# A nanobody against a halobacterial output domain

The surface this nanobody covers runs from a helix, across a loop and onto a β-strand of a halobacterial output domain-containing protein from Halobacteria. Structures and changes in binding alike come from a computer model that judges predicted interfaces, and nothing here is measured.

Target: MTRTDLLTEVVKAVAAADGVEPSAVEPLHEYIDPEVLYRLDGVENDTEWRFTFRYGTHYVTISHDSRVVVDGDFHRSERSA

Starting nanobody: EVQLAESGGGLVEPGGSLRLSCAASGRISRINSMGWGRQAPGKQRELVATINSGGSTNYVDSVKGRFTISRDNAKNTVYLQMNSLKPEDTAVYYCNALALLYSGDIVYSWGQGTQVTVSS

Predicted structure:
Amino acid sequence: MTRTDLLTEVVKAVAAADGVEPSAVEPLHEYIDPEVLYRLDGVENDTEWRFTFRYGTHYVTISHDSRVVVDGDFHRSERSA
Amino acid sequence: EVQLAESGGGLVEPGGSLRLSCAASGRISRINSMGWGRQAPGKQRELVATINSGGSTNYVDSVKGRFTISRDNAKNTVYLQMNSLKPEDTAVYYCNALALLYSGDIVYSWGQGTQVTVSS
């Protein structure tokens, strides 16, 4: 999981929850330091974990398997389907 | 769910030394990373030093060779040894942790801060 991919997936998930294009979502850095996402790369892959933060009016949860959940609803971008 | 308790700040002359301490408490399964940030008047807070669970460290260039971060895993405590202090080091220093809780949640937390003043 790269920092760019994770950052992009978070923005897309919030956009989907709001029913808007990703370009209409507020900048991530207004809600969380993006450096936190980079430090998550150091967490061991064999440990189940999740990380929750506030993004606008939503709670976003990222997990060890790269799942992104917004307000309890699972969101994943469908690109190759 | 994570409390961070900082200590060790104070007033020191240029060239002097201080040692900051920060203890993390809560229902912590493992501390993934701990560190120190600082915020000088009129500036944004910046990470200064970090240390991960394996002991790997990272420093901002302005403190390399002068500051040393270390941790005591048994106490969930991080230290910042600050040597050769300069007036530019004057700031509120904040402890920081990225911690895995027993619940499986990772929490990113900042402490309340401790003042470091380097004055002639």
């Amino acid at each position: 999981m790269t920092r760019t991919d994770l950052l992009t997936e978070v923005v897309k998930a919030v956009a989907a929850a709001d029913g808007v294009e990703p370009s209409a979502v507020e900048p991530l850095h207004e809600y969380i330091d993006p450096e936190v996402l980079y430090r998550l790369d150091g967490v061991e892959n064999d440990t189940e974990w999740r990380f929750t933060f506030r993004y606008g009016t939503h709670y976003v949860t990222i997990s060890h398997d790269s799942r992104v959940v917004v307000d309890g609803d699972f969101h994943r971008s469908e690109r190759s389907a | 769910e994570v409390q961070l308790a900082e200590s060790g700040g104070g007033l020191v002359e240029p060239g002097g030394s201080l040692r900051l301490s920060c203890a993390a408490s809560g229902r912590i399964s493992r501390i993934n990373s701990m560190g120190w940030g600082r915020q000088a008047p009129g500036k944004q807070r910046e990470l200064v030093a970090t240390i991960n669970s394996g002991g790997s460290t990272n420093y901002v260039d302005s403190v390399k060779g002068r500051f040393t971060i270390s941790r005591d895993n048994a106490k969930n405590t991080v230290y910042l040894q600050m040597n050769s202090l300069k007036p530019e080091d004057t700031a509120v220093y904040y402890c920081n942790a990225l911690a895995l809780l027993y619940s499986g949640d990772i929490v990113y937390s900042w402490g309340q801060g401790t003042q470091v003043t380097v004055s002639s």

Numbering is sequential along each chain, with no antibody scheme applied. The target's helix presents Glu35, Val36, Arg39 and Leu40, its loop Val43, Glu44, Thr47, Glu48 and Trp49, and its strand Arg50 and Phe51. Each variant is built on, and compared with, the best sequence so far: the working design.

## CDR3 between helix and strand

The first variant has isoleucine in place of the nanobody's Leu98, which rests on the target's Arg39 and Leu40, and valine in place of Ile106, which contacts the target's Leu40, Val43, Trp49 and Phe51 and hydrogen-bonds to Arg50, backbone to backbone. Predicted binding is about the same, so the starting design stays. Ile98 trades Leu40 for Val36, Val106 trades Val43 for packing on Arg50, and the nanobody's Asn32 gains a hydrogen bond to Arg39's backbone. Gains and losses may simply cancel.

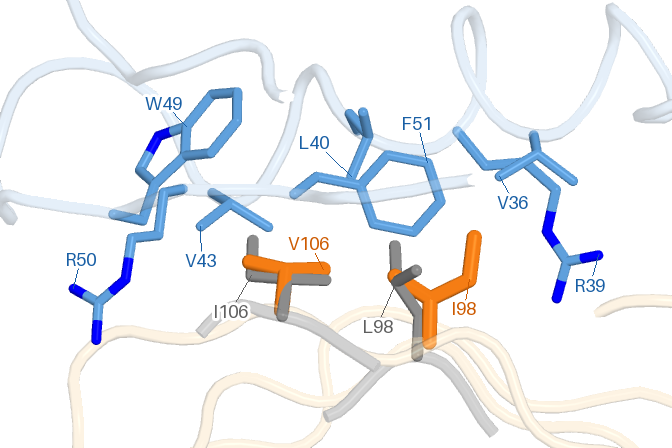
Positions 98 and 106 changed to isoleucine and valine near Arg39, Leu40 and Trp49, with old side chains gray, new ones orange and target residues blue. These views use one predicted model apiece and draw its polar contacts as dashes; a bond that most other predictions lack is treated as absent in the text.

Next comes tryptophan in place of both the nanobody's Asn96, which hydrogen-bonds to the target's Arg39, and Asp105, which forms a salt bridge with Arg50. This ranks worse, and the model cannot place the nanobody reliably. Bulky rings are probably poor substitutes for small polar partners of arginine.

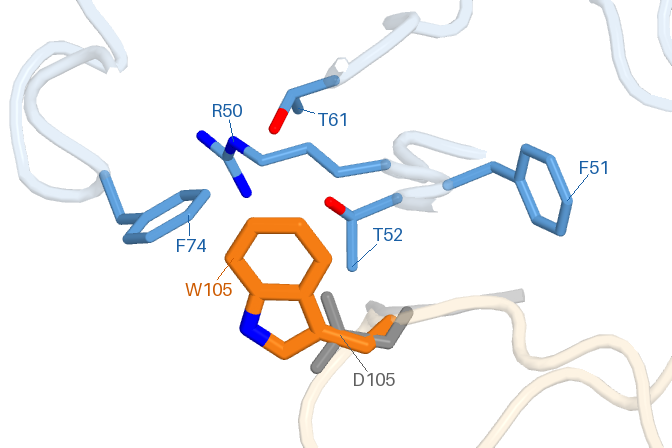
Tryptophan in place of Asp105, with the target's Arg50, Phe51 and Thr52.

With threonine in place of Asn96, Arg39's partner, and tyrosine in place of Ile106, on the hydrophobic patch around the target's Trp49, predicted binding is far weaker. No trustworthy arrangement emerges. Threonine may be too short to reach Arg39, or tyrosine too large for the patch.

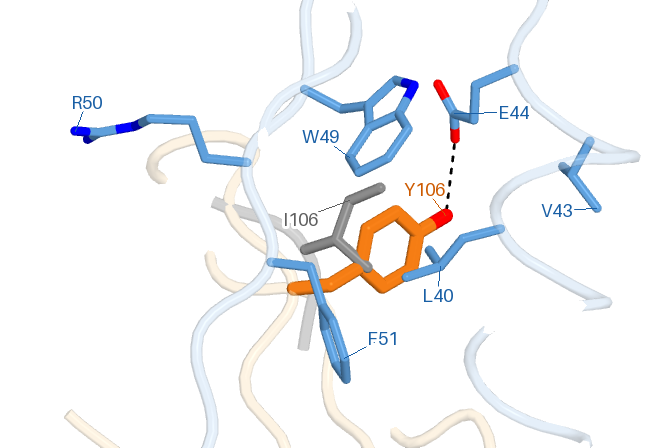
Tyrosine in place of Ile106, with the target's Leu40, Val43, Trp49 and Phe51.

Another variant puts threonine in place of the salt-bridging Asp105 and proline in place of Tyr108, which lies against the target's Val36 and Phe51. It comes out behind in the prediction, with the docking uncertain. Threonine removes the charge facing Arg50, and proline could distort the end of CDR3.

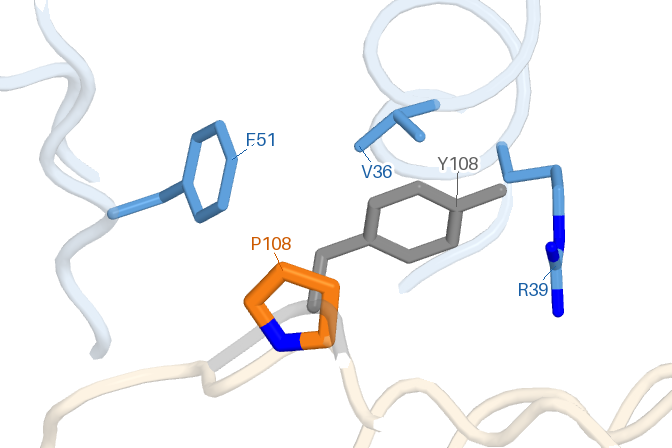
Proline in place of Tyr108, with the target's Val36, Arg39 and Phe51.

## CDR1 and CDR3 around Arg39 and Arg50

In CDR1, glutamate goes in place of Ser33, which hydrogen-bonds to the target's Arg39, and glutamine in place of Met34, which only grazes it. The modelled interaction gets weaker, and no dependable complex forms. Glutamate looks a natural match for arginine, but position 34 usually points into a nanobody's core, where glutamine may be unwelcome.

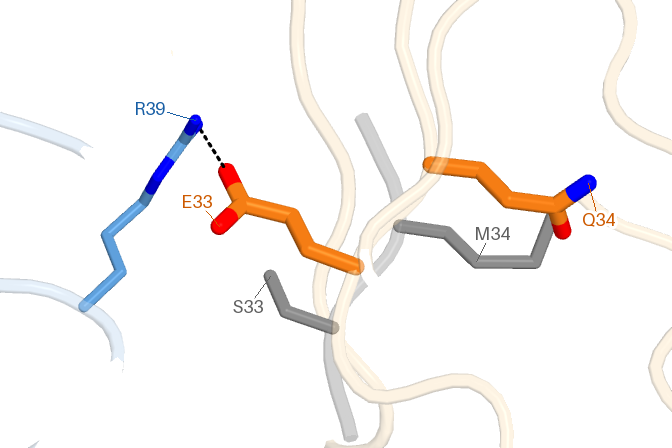
Glutamate in place of Ser33 and glutamine in place of Met34, with the target's Arg39.

Asparagine in place of Asp105, beside the target's Arg50, is then paired with tyrosine in place of Ile106, beside Leu40 and Trp49. The pair ranks worse, again without a settled binding mode. Asparagine keeps the shape but drops the charge, though tyrosine, shared with an earlier losing variant, is equally suspect.

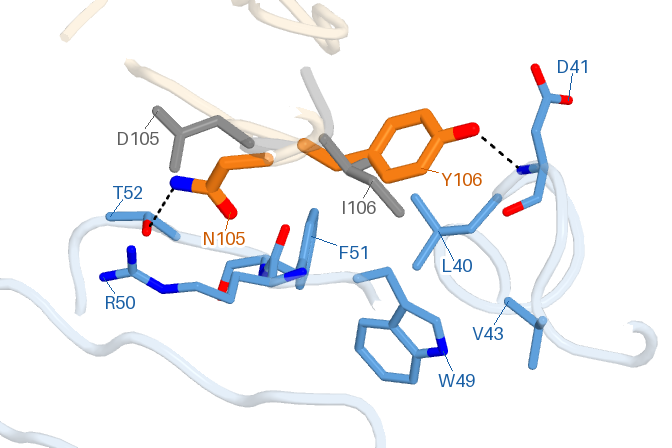
Asparagine in place of Asp105 and tyrosine in place of Ile106, with the target's Leu40, Trp49 and Arg50.

The next variant combines glutamine in place of Asn32, which touches the target's Val43, arginine in place of Leu98, on Arg39 and Leu40, and serine in place of Arg50's partner Asp105. Predicted binding is much weaker and the nanobody's position is unresolved. Adding positive charge beside one target arginine while removing negative charge from another is a plausible cause.

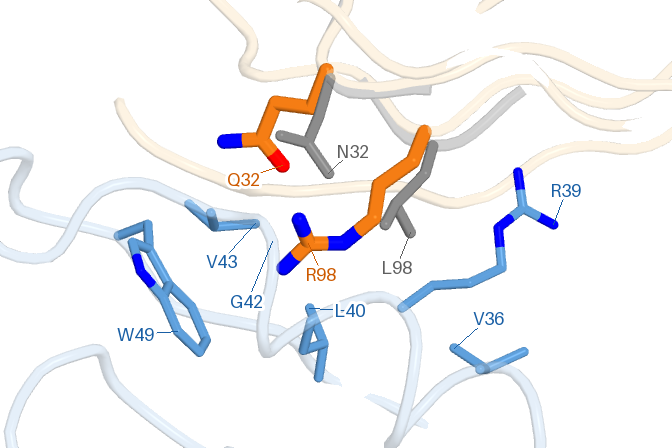
Glutamine in place of Asn32 and arginine in place of Leu98, laid onto the working design's pose near the target's Arg39, Leu40 and Val43.

## The strand edge and the hydrophobic patch

The nanobody's Gly104 pairs its backbone with the target's Arg50. Here arginine goes in place of Gly104, with leucine in place of Ile106 on the patch. The modelled interaction gets stronger, and this becomes the working design. Arg104 keeps the pairing, lies along Glu48 and hydrogen-bonds to its backbone. Leu106 retains Trp49, Phe51 and its backbone bond but leaves Leu40 and Val43. Elsewhere, the nanobody's Leu47 meets Glu35 and its Asn32 slips off Val43. Added contact with Glu48 may explain the gain, though neither edit is tested alone.

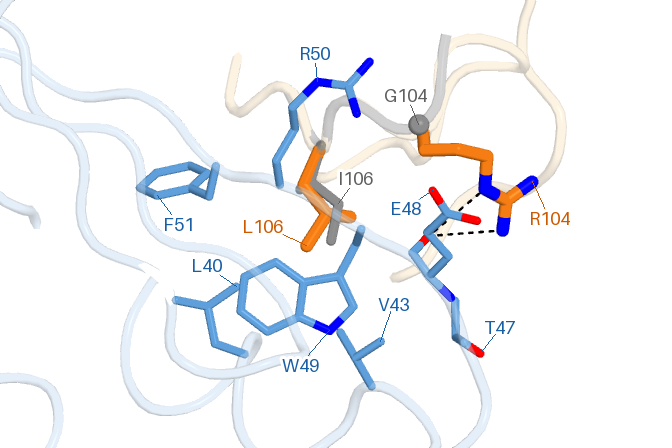
Arginine in place of Gly104 and leucine in place of Ile106, with the target's Glu48, Trp49, Arg50 and Phe51.

On that background come leucine in place of Asn32, now only brushing the target's Arg39, Gly42 and Val43; asparagine in place of Ser33, bonded to Arg39; and valine in place of Leu106, on Trp49 and Phe51. The variant comes out far ahead in the prediction, and all three edits carry forward. Leu32 settles on Val43 and Trp49, Asn33 adds packing to its Arg39 hydrogen bond, and Val106 reaches Leu40 and Arg50. The nanobody's Ser53 also bonds to Glu44. Fuller cover of the hydrophobic patch and Arg39 probably helps, but the credit cannot be divided.

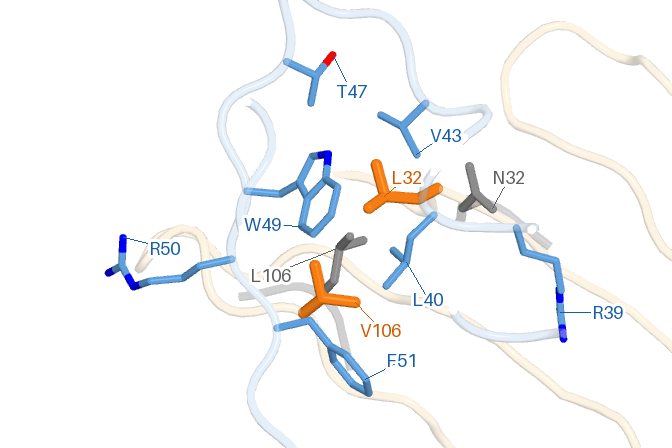
Leucine in place of Asn32 and valine in place of Leu106, with the target's Leu40, Val43, Trp49 and Phe51.

Valine in place of Ala99, which has no lasting target contact, accompanies aspartate in place of Tyr108, on the target's Val36 and Phe51. This ranks better, and both edits join the working design. Val99 still makes no consistent contact, and Asp108 keeps only Phe51. The contacts do not explain the gain; a change in CDR3's own conformation is one possibility.

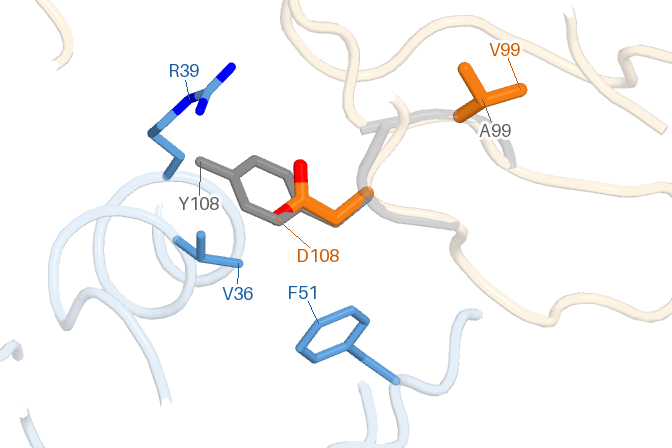
Valine in place of Ala99 and aspartate in place of Tyr108, with the target's Val36, Arg39 and Phe51.

## CDR2 and the target's loop

The nanobody's Ser53 now scarcely reaches the target's Glu44, while its Leu100 sits against Trp49. With arginine in place of Ser53 and phenylalanine in place of Leu100, predicted binding is far weaker. The model finds no convincing complex. Despite the apparent prospect of a salt bridge and ring stacking, either larger side chain may crowd the loop.

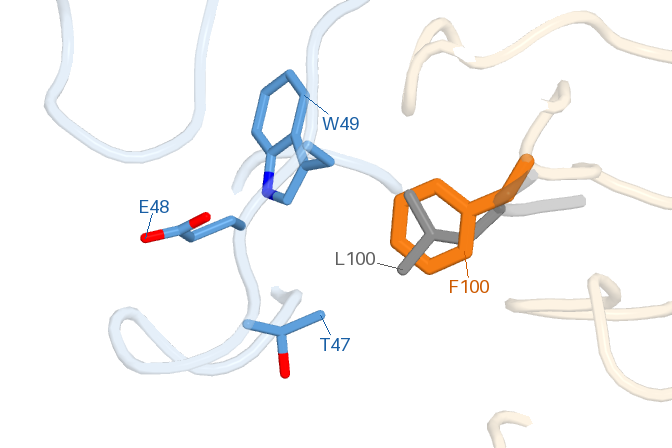
Phenylalanine in place of Leu100, with the target's Thr47, Glu48 and Trp49.

Glutamine in place of Thr50, which leans on the target's Arg39, comes with asparagine in place of Arg104, along Glu48. The variant falls behind in the prediction. Gln50 gains a hydrogen bond to Arg39, but Asn104 loses the one to Glu48's backbone while keeping its packing and strand pairing. Arginine's reach and charge may be worth more than the new bond.

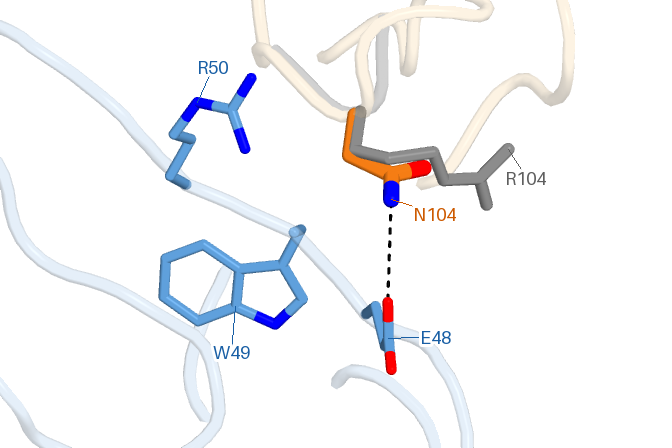
Asparagine in place of Arg104, with the target's Glu48, Trp49 and Arg50.

Next is serine in place of Asn52, which has no regular target partner, with isoleucine in place of Val106, on the target's Leu40, Trp49 and Phe51. This ranks far worse. Ser52 finds no steady partner either and Ile106 keeps valine's contacts, though the nanobody's Leu98 loses Leu40. So little change hardly explains the drop. Isoleucine and valine fared alike in the first variant, so crowding would have to depend on the newer surroundings, or Asn52 may support CDR2's shape.

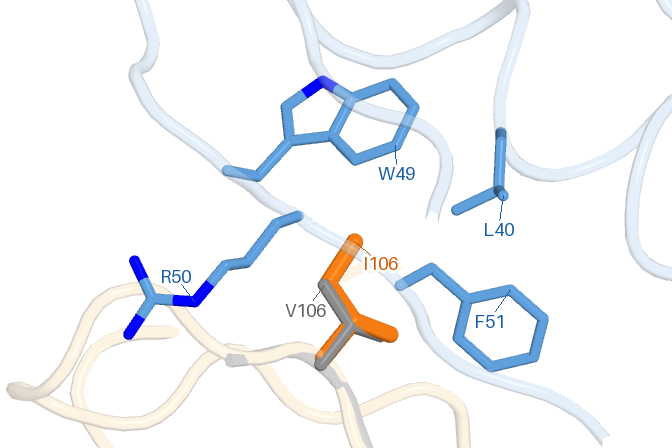
Isoleucine in place of Val106, with the target's Leu40, Trp49, Arg50 and Phe51.

Another variant has methionine in place of Leu32, on the target's Val43, glycine in place of Leu100, on Trp49, and tyrosine in place of Arg104, on Glu48. The modelled interaction gets much weaker. Met32 touches both Val43 and Trp49, but Gly100 loses hold of the target, and Tyr104 packs on Glu48 without bonding to its backbone. Those losses are the likelier causes.

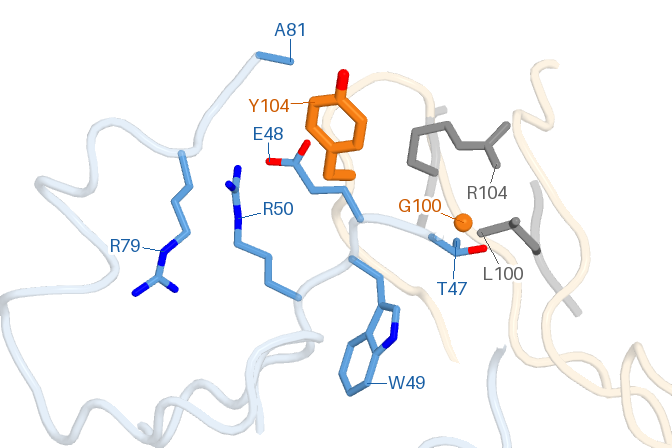
Glycine in place of Leu100 and tyrosine in place of Arg104, with the target's Glu48, Trp49 and Arg50.

## The side chains facing the arginines

With valine in place of Thr50, against the target's Arg39, and glycine in place of Asp105, salt-bridged to Arg50, the design comes out far behind in the prediction. Val50 packs much as threonine does, while Gly105 has almost no contact with Arg50. The missing salt bridge is the likely reason, consistent with every other variant that replaces Asp105.

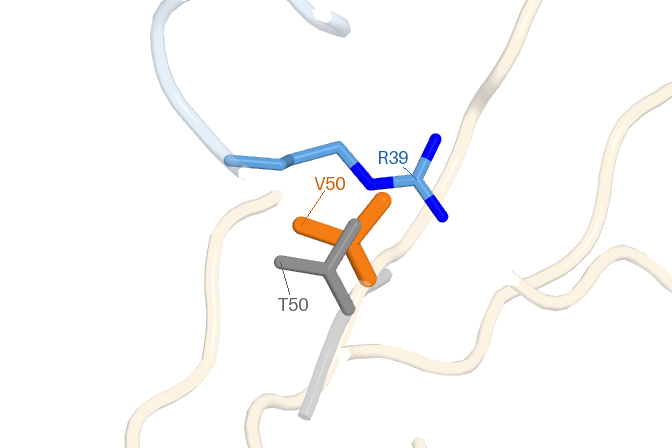
Valine in place of Thr50, with the target's Arg39.

Tyrosine in place of Asn33, which bonds to and packs on the target's Arg39, is combined with glutamate in place of Asp108, on Phe51. Predicted binding is far weaker. Tyr33 packs without a hydrogen bond, and the nanobody's Asn96 loses its bond to Arg39 too. Glu108 leaves Phe51 and just skims Val36. The ring probably disrupts the polar setting around Arg39, though glutamate may contribute.

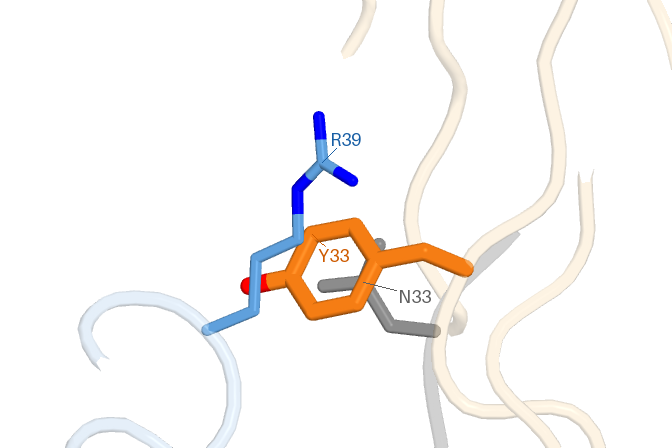
Tyrosine in place of Asn33, with the target's Arg39.

## The complete interface

The best design carries Leu32, Asn33, Val99, Arg104, Val106 and Asp108. It ranks far better than the start, and its modelled interface is confident.

Final nanobody: EVQLAESGGGLVEPGGSLRLSCAASGRISRILNMGWGRQAPGKQRELVATINSGGSTNYVDSVKGRFTISRDNAKNTVYLQMNSLKPEDTAVYYCNALVLLYSRDVVDSWGQGTQVTVSS

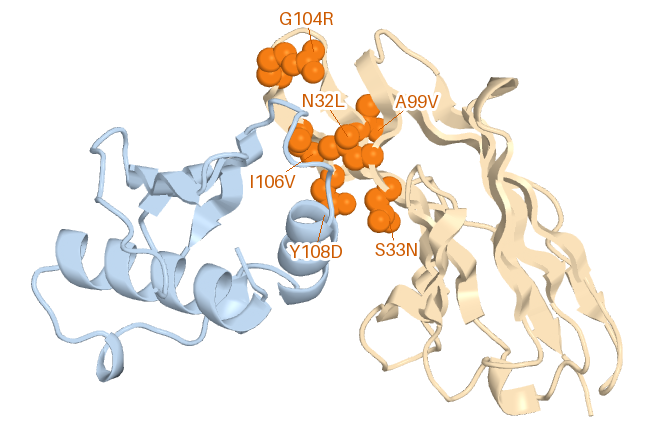
The whole final complex, with the target pale blue, the nanobody pale orange and side chains that differ from the start as orange spheres.

The predictions favor a CDR3 whose backbone pairs with the target's Arg50 through positions 104 and 106, with Asp105 supplying a salt bridge and Arg104 reaching Glu48. Around the target's Arg39 they favor compact hydrogen-bonding side chains, Asn33 and Asn96, with Thr50 and Leu47 packed alongside. The hydrophobic surface of Val36, Leu40, Val43, Trp49 and Phe51 suits modest aliphatic residues: the nanobody's Leu32, Leu98, Leu100 and Val106. At the rim, its Asp108 touches Phe51, and its unedited Arg30 engages Glu44 and Thr47.

Since edits always come in groups, the cautions are inferences too. The predictions argue against removing the charge at 105, replacing the arginine at 104, shrinking Leu100 to glycine, or bringing aromatic rings into positions 33, 96, 100 and 106.